# Mutating a nanobody against a Ruminococcus GTP-binding protein

The target is a GTP-binding protein from Ruminococcus sp., possibly a single domain of it.

Target sequence: MHIHLPDERIPEILQAMLNDPNCGTIYRIKGALPLKQNRWLSINLTQKKAELQTVSNGQSVLIVIGDQLNRAALDAHLKAENTDPDYVSI

Starting nanobody, numbered sequentially along the chain: EVQLVESGGGLVQAGGSLRLSCAASGSTIIALAMGWYRQAPGKQRVVVASIRGSGSTDYSNSVKGRFTISRDNAKNTVYLQMNSLKPEDTAVYYCWLSILVWQQYWGQGTQVTVSS

Co-folded model of the target and the binder:
């Protein structure tokens, strides 16, 4: 994937995806997203536990694990806040 | 694991001021919100103030205009400036951080005592 979200918006975007029934039932979101100043946010979320850690190296990837997932709905949350002109979806 | 360490509590006369600080462990924290709760003797813990990642703030009605929450992202620190203190502000003040809605961390608390 090829994406850049504003650093301060990432937790709210992830929370909105997890809460959106149109996305399906999400059990886990895992991966990494780029931050400003060449940093990365390591992401490991379930409906009961959230780990967001700043790390120095990463690769843009989100793996969504769940039931009856709707790719278009998941993508809409990310695309709406994306600032990278060369956006590549999940 | 996030660890929160409060400081700045103490004894102060009514009308005085205190500034609470809460340092979060690790590098820059990316979280939904940070803030302060307080628990007065014999009462339930209640929200005082919160600040979102965007900088947006929210205050309980009992402290609006007297308390100011602020954040220093470079230091992973949130502050509560408490002015015009009243005896009813006497409580243990707890720093609070929410990664997402259900993933919350709490400090051990710092005592604030306001004497008349």
């Amino acid at each position: 994937m090829h994406i850049h979200l504003p650093d301060e918006r990432i937790p709210e975007i992830l929370q909105a995806m997890l809460n959106d029934p149109n996305c399906g039932t999400i059990y886990r979101i895992k991966g990494a997203l780029p931050l400003k100043q060449n940093r990365w946010l390591s992401i490991n979320l379930t409906q009961k536990k959230a780990e967001l850690q700043t790390v120095s190296n990463g690769q843009s990837v989100l793996i969504v694990i769940g039931d009856q997932l709707n790719r278009a709905a998941l993508d809409a949350h990310l695309k709406a806040e994306n600032t990278d002109p060369d956006y590549v979806s999940i | 694991e996030v660890q929160l360490v409060e400081s700045g509590g103490g004894l102060v006369q009514a009308g005085g001021s205190l500034r609470l600080s809460c340092a979060a462990s690790g590098s820059t924290i990316i979280a939904l919100a940070m803030g302060w709760y307080r628990q007065a003797p014999g009462k339930q813990r209640v929200v005082v103030a919160s600040i979102r990642g965007s900088g947006s703030t929210d205050y309980s009605n009992s402290v609006k205009g007297r308390f100011t929450i602020s954040r220093d992202n470079a230091k992973n620190t949130v502050y509560l400036q408490m002015n015009s203190l009243k005896p009813e502000d006497t409580a243990v003040y707890y720093c609070w951080l929410s990664i997402l809605v259900w993933q919350q961390y709490w400090g051990q608390g710092t005592q604030v005592t306001v004497s008349s």

All structures and binding effects here are computed, and only experiments could confirm them.

## 1. Y105W

The mutation is Y105W, and the predicted hold on the target is far looser than that of the reference, our best design so far. Binder Tyr105, in CDR3, has no stable contact with the target, yet with the larger tryptophan the complex cannot be modelled reliably. The contacts do not explain this. The starting design remains the reference.

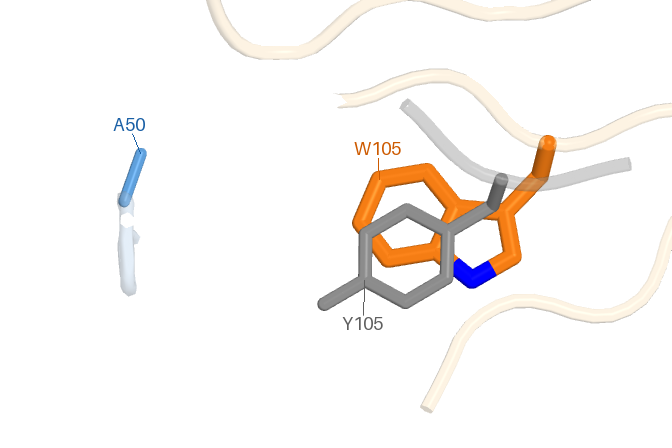
Y105W near target Ala50, with the old side chain gray, the new one orange and target residues blue. Dashes in these pictures mark polar contacts in a single prediction; only those that persist from model to model count as bonds in the text.

## 2. V101L and W102H

For the V101L, W102H mutant, predicted binding deteriorates sharply. In CDR3, Val101 touches target Gln15 and forms a backbone hydrogen bond with it. Trp102 lies against Gln15, Leu18 and the target loop from Thr46 to Lys49. The mutant has no dependable pose, and this pair alone cannot tell us which mutation is responsible. Neither is kept.

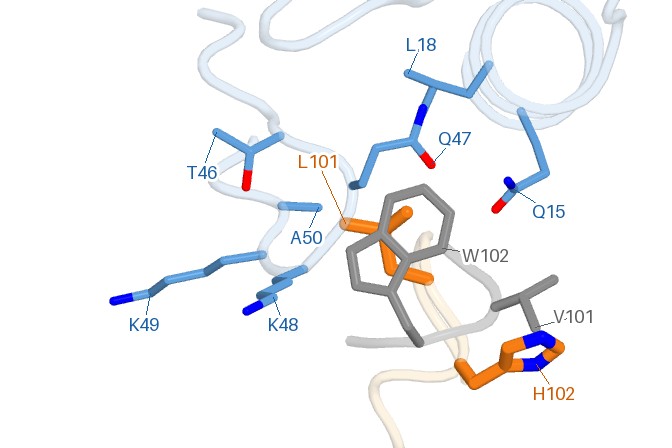
V101L and W102H with target Gln15, Leu18 and Thr46 through Ala50.

## 3. V101E

The V101E mutant looks like an improvement in predicted binding, and becomes the reference. Glu101 retains valine's contact and backbone hydrogen bond with target Gln15. Elsewhere, binder Thr28 loses its backbone hydrogen bond to target Thr54 and meets Gln53. A polar side chain may suit the polar Gln15, but no new bond at position 101 accounts for the gain.

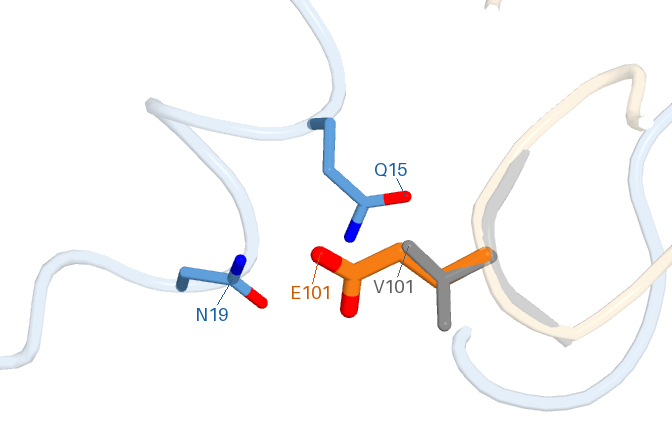
V101E beside target Gln15 and Asn19.

## 4. T28Y

With T28Y, the binder is expected to bind about as strongly as before. Thr28, in CDR1, hydrogen-bonds to the backbone of target Leu52 and touches Leu52 and Gln53. Tyrosine instead hydrogen-bonds to Asp7, rests against Leu35 and Arg39, and restores the backbone bond to Thr54. Binder Ile30 also reaches Leu35. The gains and losses apparently cancel, so the reference keeps threonine.

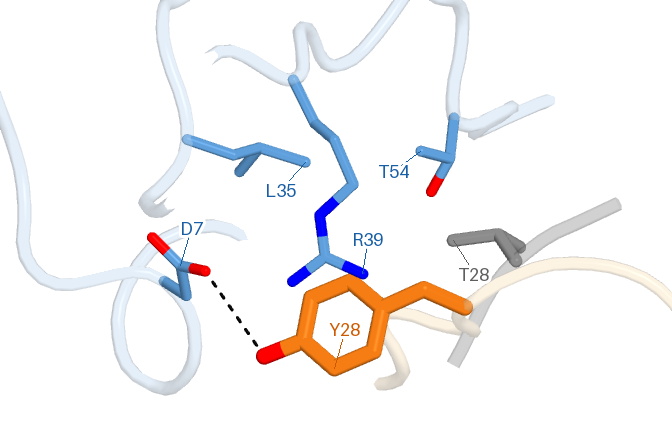
T28Y with target Asp7, Leu35, Arg39 and Thr54, the old binder superimposed on the new pose.

## 5. L32Y

According to the prediction, the L32Y mutant binds worse than the reference. Leu32, in CDR1, sits against Pro11 and Glu12 of the target helix. Tyrosine keeps these and reaches Gln15, while binder Ile30 and Arg52 gain contacts and Thr28 leaves target Gln53. A wider footprint need not be a better one: perhaps the ring fits the helix less comfortably. Leucine stays.

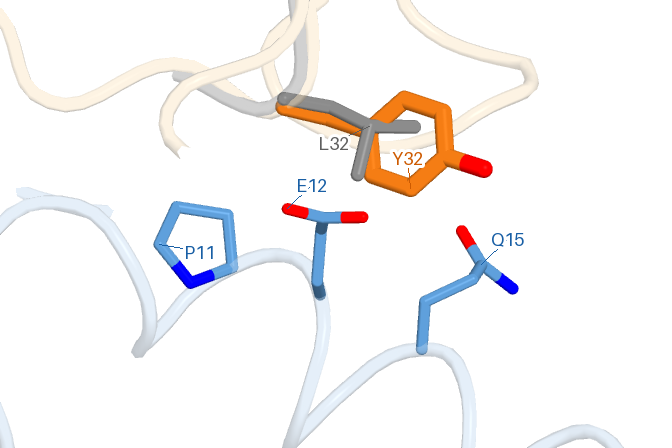
L32Y against target Pro11, Glu12 and Gln15.

## 6. L100F

I'd call L100F a heavy loss for predicted binding. Leu100, in CDR3, lies among target Pro11, Gln15, Leu45 and Ala50, a largely nonpolar site between helix and strands. Phenylalanine is hydrophobic too, but yields no trustworthy pose. Its larger, rigid ring may not fit there, and we keep leucine.

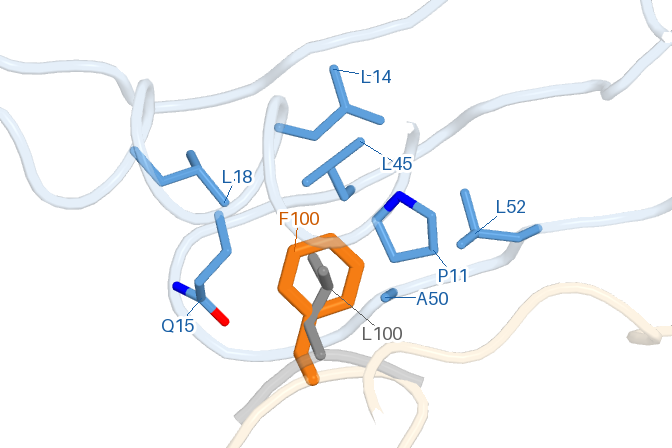
L100F among target Pro11, Leu14, Gln15, Leu18, Leu45, Ala50 and Leu52.

## 7. G53P and S54N

The mutations are G53P and S54N, and the predicted hold is much looser. In CDR2, Gly53 only grazes target Glu8 and Glu12, and Ser54 only grazes Glu8. The mutant cannot be placed with confidence. Replacing flexible glycine with proline could distort the loop, but we cannot separate that from the asparagine's effect. Both are dropped.

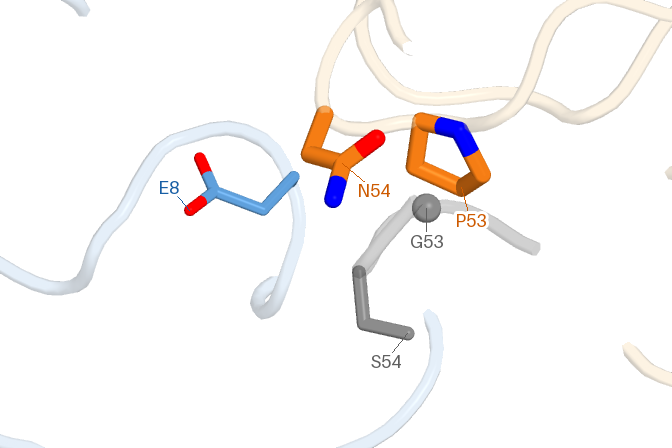
G53P and S54N near target Glu8.

## 8. W102S

For the W102S mutant, predicted binding improves. Trp102 spreads over target Gln15, Leu18, Gln47, Lys48 and Lys49, whereas serine touches only Lys48. Binder Thr28 meanwhile trades its contact with target Gln53 for the backbone hydrogen bond to Thr54. A small polar residue may suit this polar loop and let the binder settle better. Ser102 joins Glu101 in the reference.

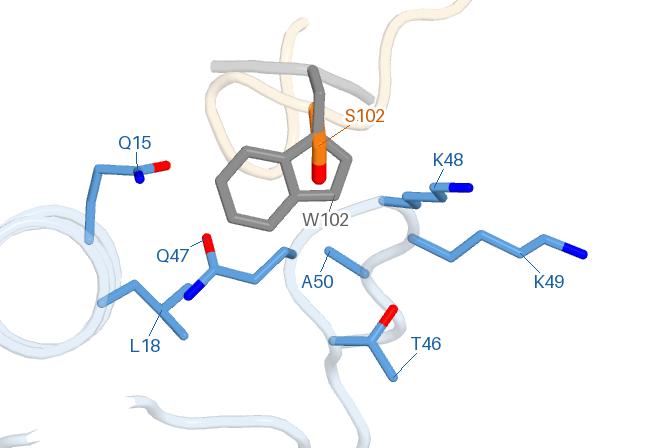
W102S with target Gln15, Leu18 and Thr46 through Ala50.

## 9. T28Y and G53M

The T28Y, G53M mutant looks like a step forward in predicted binding. Tyr28 keeps the backbone bond to target Thr54, hydrogen-bonds to Asp7 and lies against Asp7, Leu35 and Arg39. Met53 rests on Asp7 and Glu8, where glycine merely brushed Glu8. Binder Ile30 gains target Ile10 and Leu35, and binder Arg52 adds close contact with Glu12.

T28Y alone was neutral, but in a binder that still had Trp102, so we cannot credit methionine alone. Both mutations enter the reference.

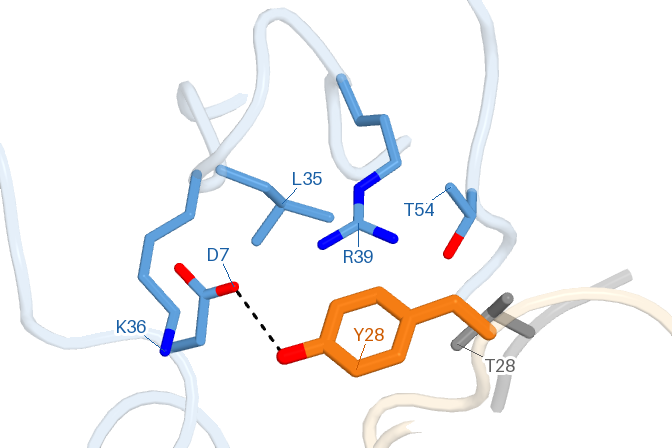
T28Y with target Asp7, Leu35, Lys36, Arg39 and Thr54.

## 10. I99Q and S102R

With I99Q and S102R, the binder is expected to bind far less strongly, and no reliable pose emerges. Ile99, in CDR3, covers target Ala50 and Leu52, a nonpolar surface that glutamine may match poorly. Arginine replaces the serine beside target Lys48 and could be repelled by its positive charge. Either might be responsible, and neither is kept.

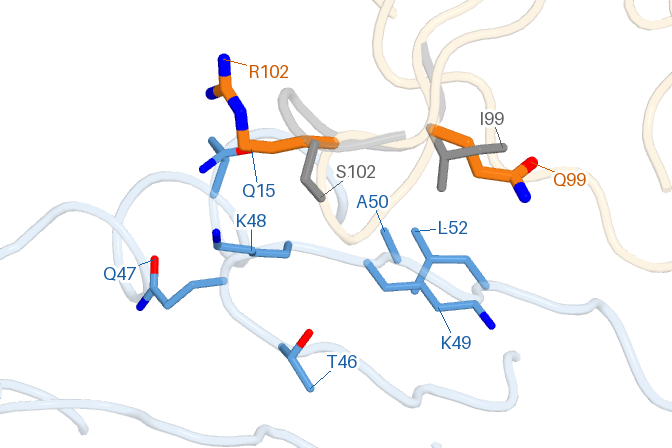
I99Q and S102R superimposed on the earlier pose, with target Gln15 and Thr46 through Ala50, plus Leu52.

## 11. Y28Q and R52N

According to the prediction, the Y28Q, R52N mutant binds much worse than the reference, and its placement is uncertain. Glutamine removes the ring that lay against target Asp7, Leu35 and Arg39. Asparagine, being neutral, cannot reproduce the salt bridge from binder Arg52, in CDR2, to target Glu12. Both losses are plausible causes, and the reference stands.

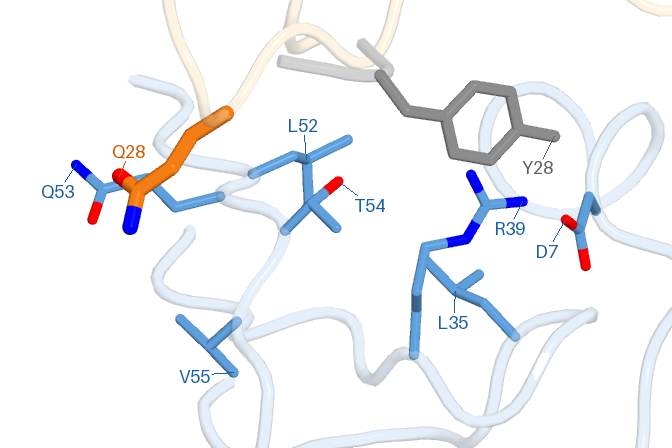
Y28Q superimposed on the earlier pose, with target Asp7, Leu35, Arg39 and Leu52 through Val55.

## 12. Y28S

I'd call Y28S a loss for predicted binding. Serine gives up tyrosine's contacts with target Asp7, Leu35 and Arg39, and only skims Thr54. Binder Ile30 also loses Asp7, Ile10 and Leu35. This suggests that, in the present reference, tyrosine both contributes directly and helps seat Ile30. Tyr28 stays.

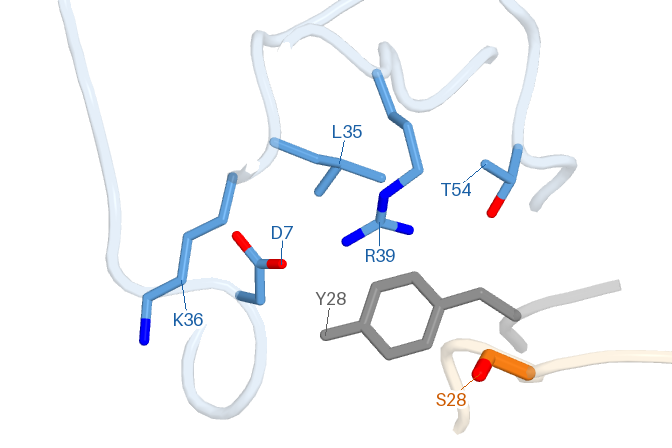
Y28S with target Asp7, Leu35, Lys36, Arg39 and Thr54.

## 13. Y28S and S54D

The mutations are Y28S and S54D, and the predicted hold is far looser. Ser28 retains only a backbone hydrogen bond with target Thr54. Binder Ile30 shifts from target Asp7, Ile10 and Pro11 toward Leu52 and Thr54. Binder Ser54 had hydrogen-bonded to Glu12; aspartate touches Glu8 and forms a salt bridge with Arg9, but brings its negative charge close to Glu12.

Y28S alone costs less, so aspartate seems to add harm, plausibly through repulsion. We discard the pair.

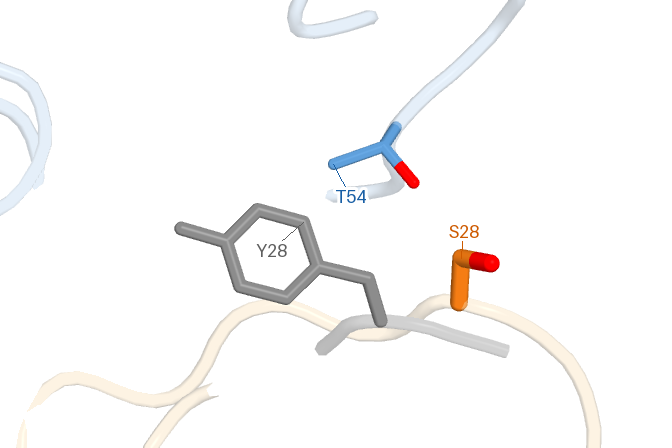
Y28S beside target Thr54, the old binder superimposed on the new pose.

## 14. E101L

For the E101L mutant, predicted binding deteriorates steeply. Glu101 touches target Gln15 and makes a backbone hydrogen bond to it, whereas leucine leaves no credible pose. The backbone bond needs no particular side chain, so the contacts give no clear cause. Glutamate outdoes both valine and leucine, suggesting a preference for polarity, and it stays. Leucine here may also have hurt mutant 2.

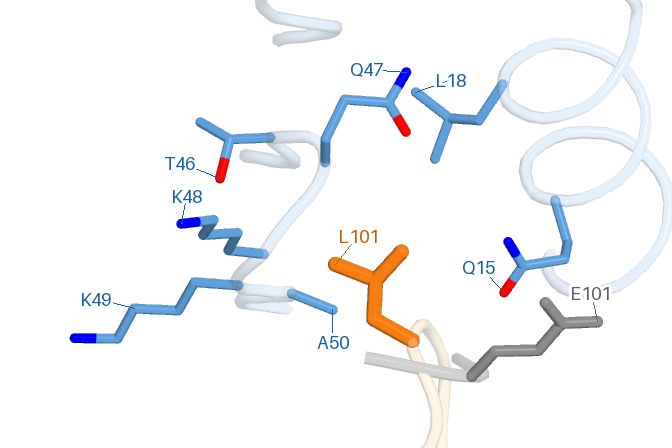
E101L with target Gln15, Leu18 and Thr46 through Ala50.

## 15. M53F and L100E

The M53F, L100E mutant looks like a long step backward in predicted binding, with no dependable pose. Phenylalanine replaces the flexible methionine against target Asp7 and Glu8. Glutamate puts a charge where Leu100 met Pro11, Gln15, Leu45 and Ala50. Burying a charge is usually costly, but neither mutation is tested alone. The reference is unchanged.

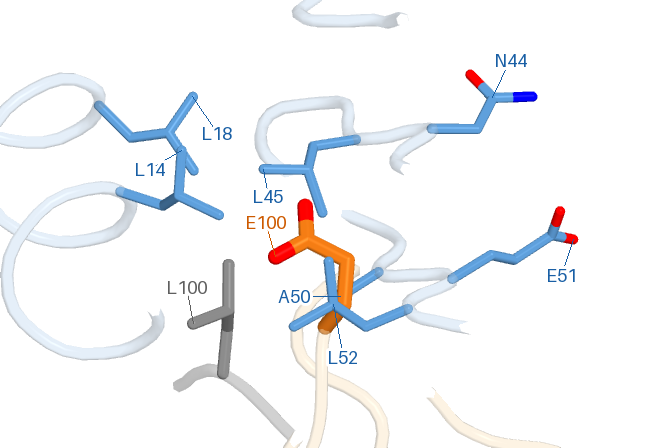
L100E superimposed on the earlier pose, with target Leu14, Leu18, Leu45, Ala50 and Leu52.

## 16. I30N

With I30N, the binder is expected to bind much less strongly. Ile30, in CDR1, nestles among target Asp7, Ile10, Pro11, Leu35 and Leu41. With asparagine, the complex cannot be modelled confidently. A polar amide is probably a poor substitute on this mostly hydrophobic patch, so isoleucine stays.

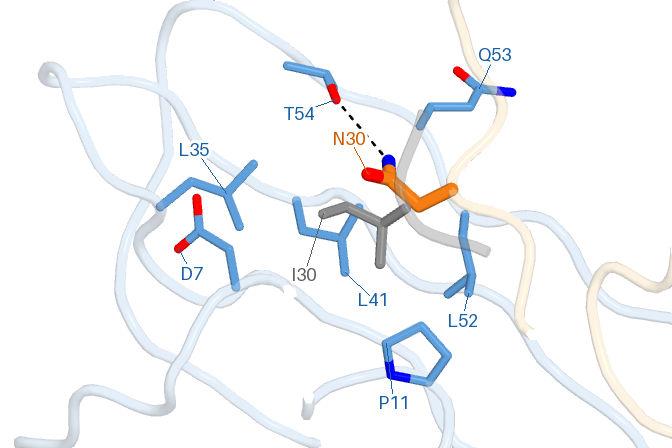
I30N with target Asp7, Pro11, Leu35, Leu41 and Leu52 through Thr54.

## 17. S54Y

According to the prediction, the S54Y mutant binds far worse than the reference. Binder Ser54 hydrogen-bonds to target Glu12, while the tyrosine mutant has no reliable pose. Tyrosine also carries a hydroxyl, but at the end of a bulky ring that probably cannot reproduce serine's geometry. Serine stays.

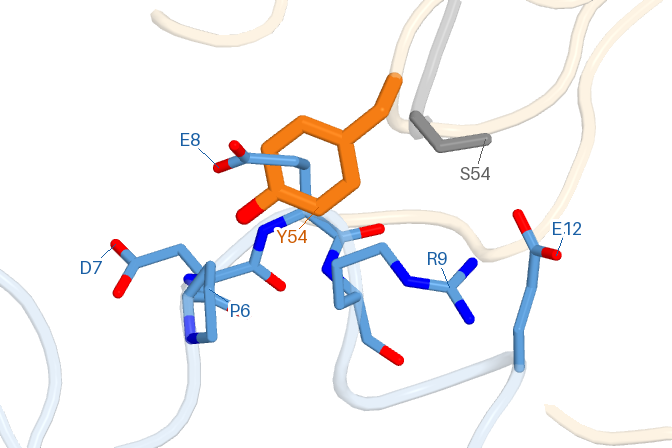
S54Y superimposed on the earlier pose, with target Pro6 through Arg9 and Glu12.

## What the target asks of a binder

The best design is mutant 9, carrying T28Y, G53M, V101E and W102S. It is predicted to bind far better than the start, with a confidently modelled interface.

Final sequence: EVQLVESGGGLVQAGGSLRLSCAASGSYIIALAMGWYRQAPGKQRVVVASIRMSGSTDYSNSVKGRFTISRDNAKNTVYLQMNSLKPEDTAVYYCWLSILESQQYWGQGTQVTVSS

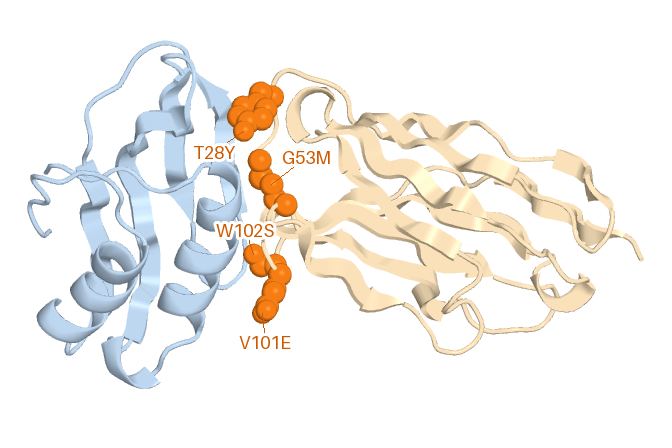
The final complex, with the target pale blue, the binder pale orange and the side chains that differ from the start as orange spheres.

The predictions favor aliphatic side chains at the heart of the interface. Binder Ile30 covers the patch around target Ile10, Leu35 and Leu41, Leu32 meets Pro11, and Leu100 sits between Pro11 and Leu45. Ile99 covers Ala50 and Leu52, though it is never mutated alone. Aromatic rings at 32 or 100 and asparagine at 30 are disfavored.

At the acidic stretch of the target helix, the favored design pairs binder Arg52 and Ser54 with Glu12, and sets Tyr28 and Met53 together against Asp7. The evidence for Arg52 and Met53 comes only from double mutants. Toward target Gln15 and Lys48, the predictions prefer glutamate at binder position 101 and a small serine at 102.

They also argue against shrinking Tyr28 to serine, bulk or negative charge at binder position 54, leucine at 101 and tryptophan at 105.